# A nanobody against a cyanobacterial DUF2996 protein

The nanobody covers a patch of β-strands and adjoining loops on a DUF2996 domain-containing protein from Cyanobacteriota. Aromatic and aliphatic side chains lie there among charged groups and exposed backbone, and they meet the nanobody's framework as well as its three CDR loops.

Target sequence: MSETPETAAKRPVKEKAPALEDLPFAEFVGQHFVPKLGTALQEAGATDAVVELQDLAVQGRWGSYRFAVYFAKPELNAQKAFACGPRDRTLGTLEPFLIDERKITLDLLVFGVVQRLNAQKWLTIN

Starting nanobody: QVQLQESGGGLVQPGGSLRLSCAASGRISSSYVDSWFRQAPGKEREFVAVANLNVGSTFYADSVQGRFTVSRDDAKNTVYLQMNSLKPEDTAVYYCAIRDFPRDRLPILYWGQGTQVTVSS

Each chain is numbered sequentially, without an antibody numbering scheme. All structures and effects on binding are computed, and none has been tested by experiment. Mutations are always in the nanobody, and each variant is compared with its parent, the best design up to that point.

## The CDR3 and CDR1 contacts

Leu109→Glu, in CDR3, makes predicted binding far weaker. Leucine rests against target Gln54 and Asp55, whereas the variant cannot be placed reliably on the target. A carboxylate here would probably repel Asp55 while giving up nonpolar contact.

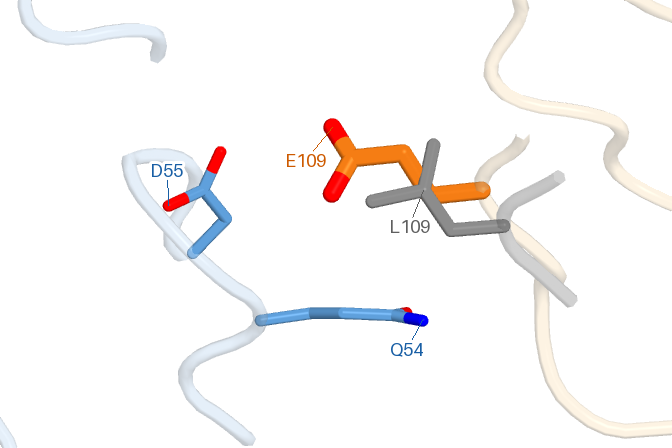
Leu109→Glu beside target Gln54 and Asp55, with the old side chain in gray, the new one in orange and target residues in blue. Only one of the repeated predictions is pictured each time, with dashes for its possible hydrogen bonds; the text follows the consensus of the predictions, so the two can differ.

Val33→Thr, in CDR1, is about level with the parent and is not kept. Both of these similarly shaped side chains only graze target Tyr70, and contacts elsewhere show a mixture of gains and losses.

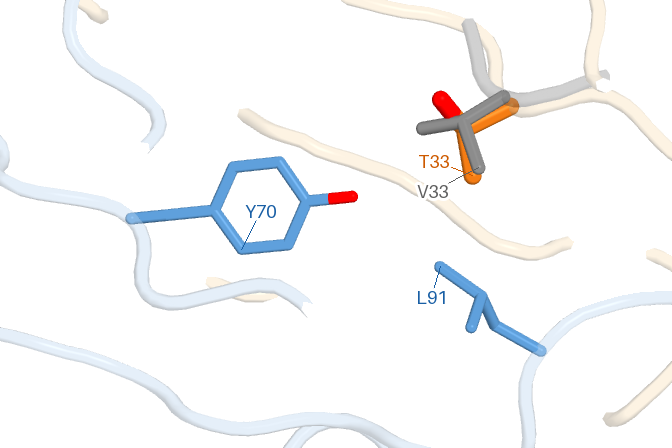
Val33→Thr with target Tyr70 and Leu91.

With Ser30→Trp, also in CDR1, predicted binding is essentially unchanged, and serine stays. Serine hardly reaches target Arg89, while the indole lies against Arg87, Asp88 and Arg89. Covering more of this charged stretch apparently brings little benefit.

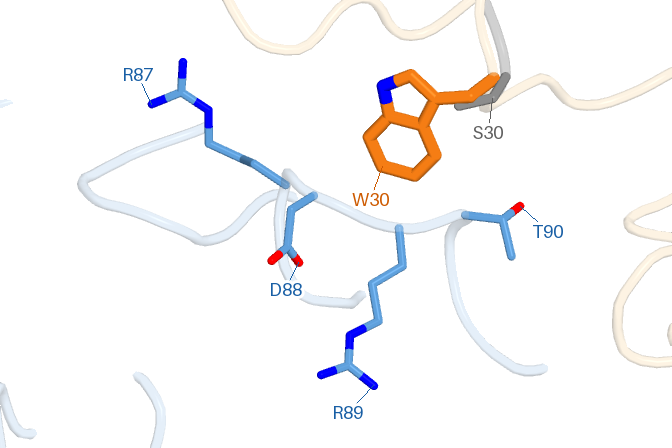
Ser30→Trp with target Arg87, Asp88, Arg89 and Thr90.

The nearby mutation Tyr32→Arg is superior by the score and gives the new parent. Direct contacts do not explain the gain, since tyrosine merely brushes target Arg89 and arginine merely brushes Thr90. Binder Ser31 acquires a hydrogen bond to target Arg66, but that bond also appears with Val33→Thr, without net benefit.

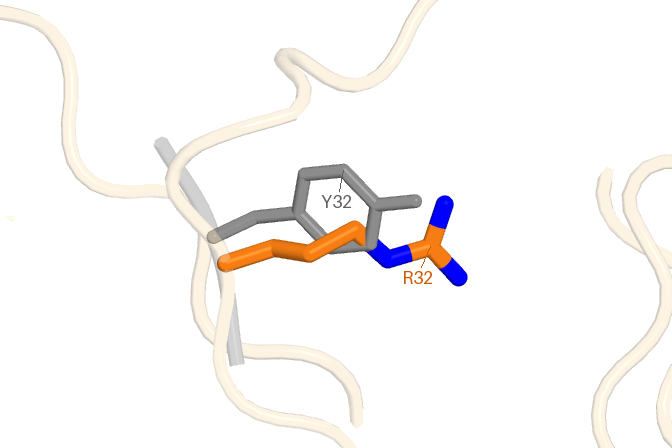
Tyr32→Arg, with no target residue close enough to be drawn.

In CDR3, Leu106→Tyr is far inferior by the score. Leucine makes only glancing contact with target Arg61 in this parent. Tyrosine packs against it, but binder Phe47 loses its contact with target Tyr70. Accommodating the larger ring may disturb the fit elsewhere.

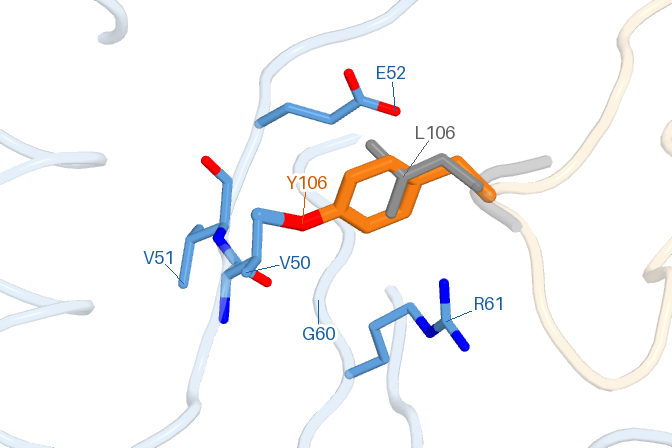
Leu106→Tyr with target Val50, Glu52, Gly60 and Arg61.

Ser31→Asp/Leu106→Ser changes both loops, and predicted binding is much weaker. In the parent, Ser31 hydrogen-bonds to target Arg66 and lies against Thr90, while Leu106 skims target Arg61. The variant yields no dependable model of the complex, and the loss cannot be assigned to either mutation.

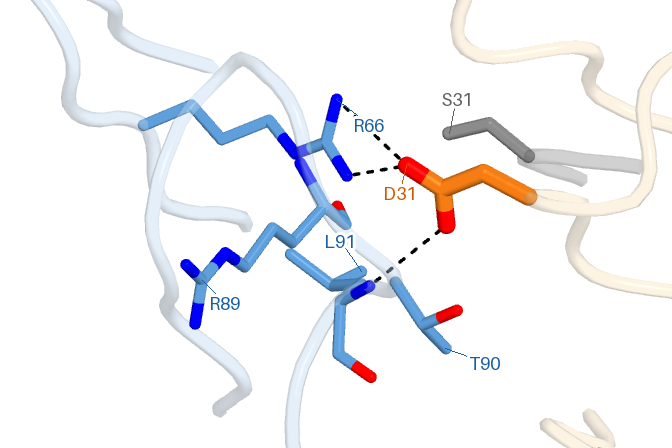
Ser31→Asp with target Arg66, Arg89, Thr90 and Leu91.

Pro107→Gly, in CDR3, gives stronger predicted binding and is carried forward. Proline leans on target Gln59 and makes a backbone hydrogen bond to Gln54, whereas the glycine backbone bonds to Gln59. Target Arg66 loses its bond to binder Ser31 and engages the backbone of binder Pro102 and Arg105. Removing the proline ring plausibly frees the loop to present its backbone more favorably.

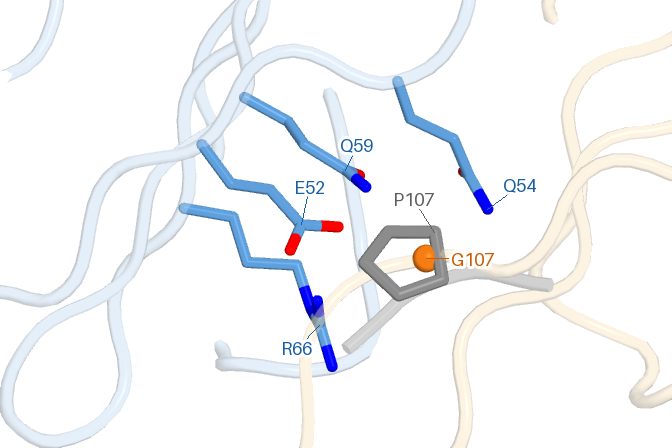
Pro107→Gly with target Glu52, Gln54, Gln59 and Arg66.

## CDR2 and the surface around target Tyr70 and Leu94

The CDR2 variant Ala51→Trp/Asn52→Thr is far inferior by the score. In the parent, Ala51 scarcely meets target Leu94, and Asn52 hydrogen-bonds to the backbone of target Leu91 and Gly92. No convincing bound arrangement emerges for the variant. Crowding by tryptophan, loss of the asparagine amide, or both could be responsible.

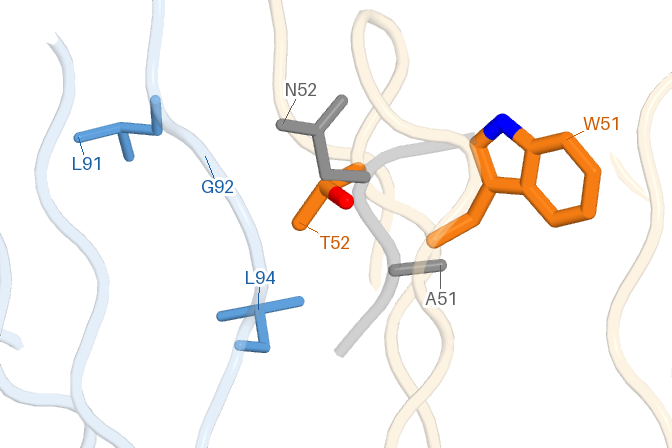
Ala51→Trp/Asn52→Thr laid onto the parent's pose, with target Leu91, Gly92 and Leu94.

For Ser31→Thr/Phe59→Trp, predicted binding is stronger, and both mutations pass into the parent. In CDR1, Thr31 keeps contact with target Thr90 but gives up Arg89. In CDR2, both rings at position 59 lie against target Gln79, Lys80 and Ala81, but tryptophan exchanges Glu95 and Pro96 for Tyr70, Ala72 and Leu94. Binder Phe47 also trades target Phe71 for Leu56. The broader indole seems suited to this largely nonpolar patch, although this variant alone cannot separate the two mutations.

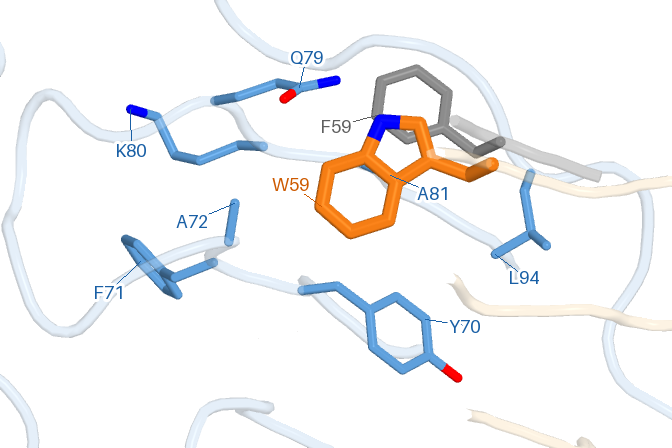
Phe59→Trp with target Tyr70, Ala72, Gln79, Lys80, Ala81 and Leu94.

Trp59→Ile is inferior by the score, so tryptophan remains. Isoleucine retains target Ala81 and Leu94 and adds Glu95 and Pro96, but loses Tyr70, Ala72, Gln79 and Lys80. A small branched side chain probably cannot span the patch as a flat ring does. A salt bridge gained between binder Glu46 and target Lys73 does not make up the difference.

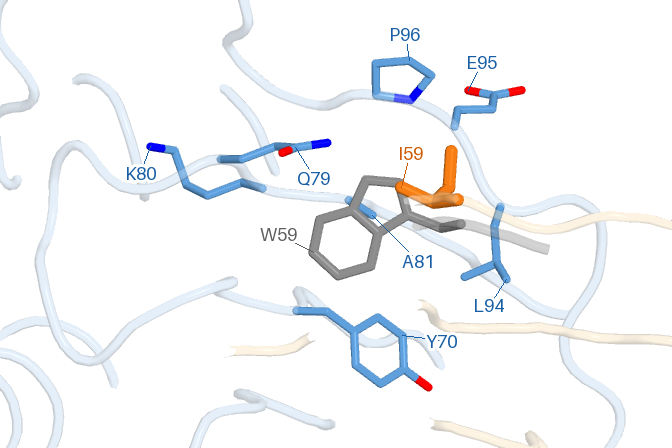
Trp59→Ile with target Tyr70, Gln79 to Ala81, and Leu94 to Pro96.

Val50→Met, in the binder's CDR2, leaves predicted binding far weaker. Both side chains contact target Tyr70 and Leu94, but with methionine present, binder Phe47 no longer packs against target Leu56 or Tyr70. The longer chain may keep its own contacts at a neighbor's expense.

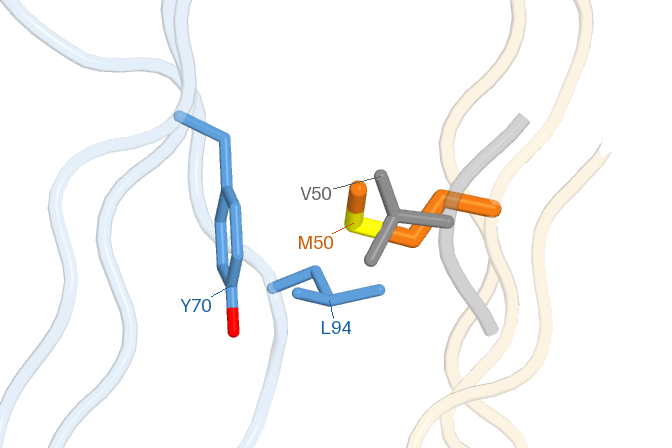
Binder Val50→Met with target Tyr70 and Leu94.

Further along CDR2, Ser57→Pro is far inferior by the score. Serine sits against target Thr93 and hydrogen-bonds to the backbone of Leu94, while proline only skims the two. Proline has no hydrogen-bond donor and restricts the backbone, and either property could matter.

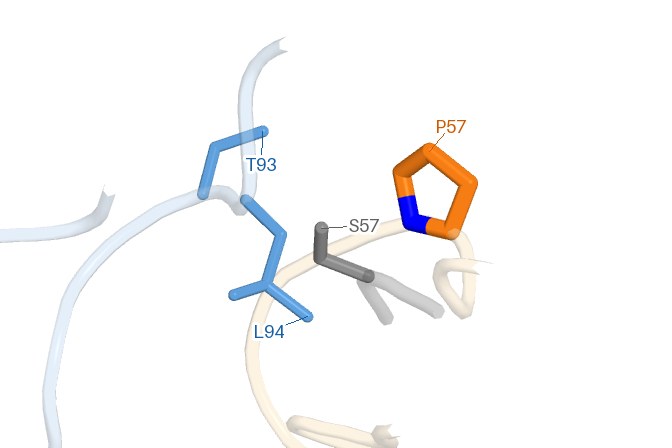
Ser57→Pro with target Thr93 and Leu94.

At the same position, Ser57→Leu gives much weaker predicted binding. The variant's placement is too uncertain to show what replaces the serine contacts. Together with the proline result, this suggests a need for a small polar side chain beside the target backbone.

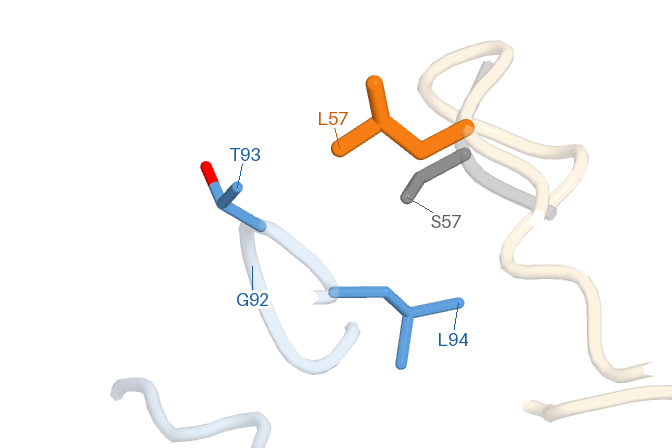
Ser57→Leu with target Gly92, Thr93 and Leu94.

## The target loop from Asp88 to Thr90

The CDR1 reversion Thr31→Ser leaves predicted binding about the same, and threonine is retained. Either residue rests on target Thr90 and forms a backbone hydrogen bond to it. The extra methyl group seems dispensable, which points to Trp59 as the source of the gain from Ser31→Thr/Phe59→Trp.

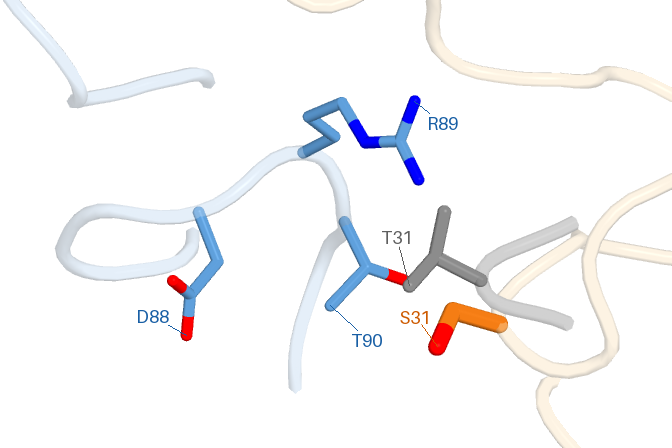
Thr31→Ser with target Asp88, Arg89 and Thr90.

Arg103→Phe, in CDR3, is comparable to the parent by the score and is not adopted. A salt bridge with target Asp88 gives way to packing against that residue and a backbone hydrogen bond to target Arg87. The new contacts may compensate, or the ion pair may contribute little, as is common near solvent.

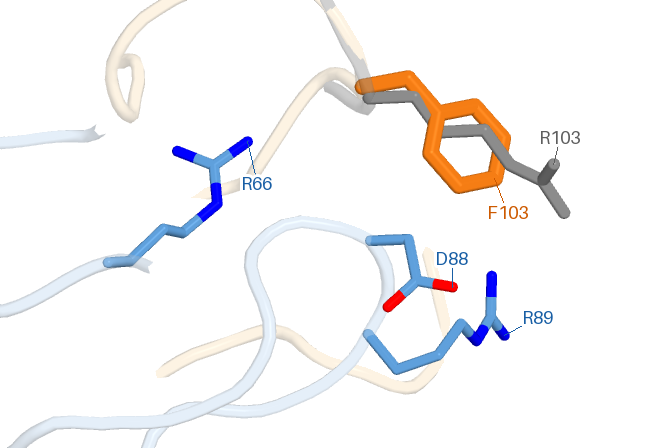
Arg103→Phe with target Arg66, Asp88 and Arg89.

## The interface as a whole

The best design carries Ser31→Thr/Tyr32→Arg/Phe59→Trp/Pro107→Gly. Its predicted binding is far stronger than that of the starting nanobody, and its interface is modeled with confidence.

Final nanobody: QVQLQESGGGLVQPGGSLRLSCAASGRISSTRVDSWFRQAPGKEREFVAVANLNVGSTWYADSVQGRFTVSRDDAKNTVYLQMNSLKPEDTAVYYCAIRDFPRDRLGILYWGQGTQVTVSS

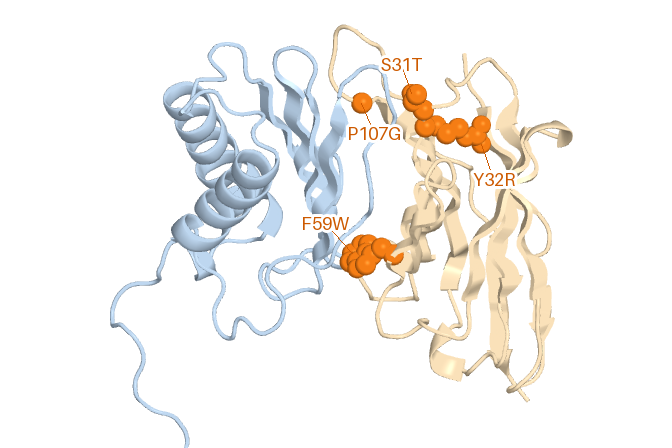
The final complex, with the target in pale blue, the binder in pale orange and side chains that differ from the start as orange spheres.

The predictions favor a closely fitted nonpolar cluster over target Tyr70, Ala72 and Leu94, made of a broad aromatic ring at binder position 59, a compact valine at 50 and framework Phe47. Beside it they favor small polar residues that bond to the target backbone: Ser57 and probably Asn52, which is changed only as part of a pair. In CDR3 they prefer glycine to proline at 107, with the loop's backbone bonding to target Gln59 and Arg66, and leucine to the alternatives tried at 106 and 109. Arginine is preferred to tyrosine at 32, for reasons that remain unclear.

The same predictions argue against an acidic residue facing target Asp55, added bulk at binder positions 50 and 106, and proline or leucine at 57. Binder positions 30, 33 and 103 tolerate the substitutions tried without improving, and 31 accepts serine or threonine.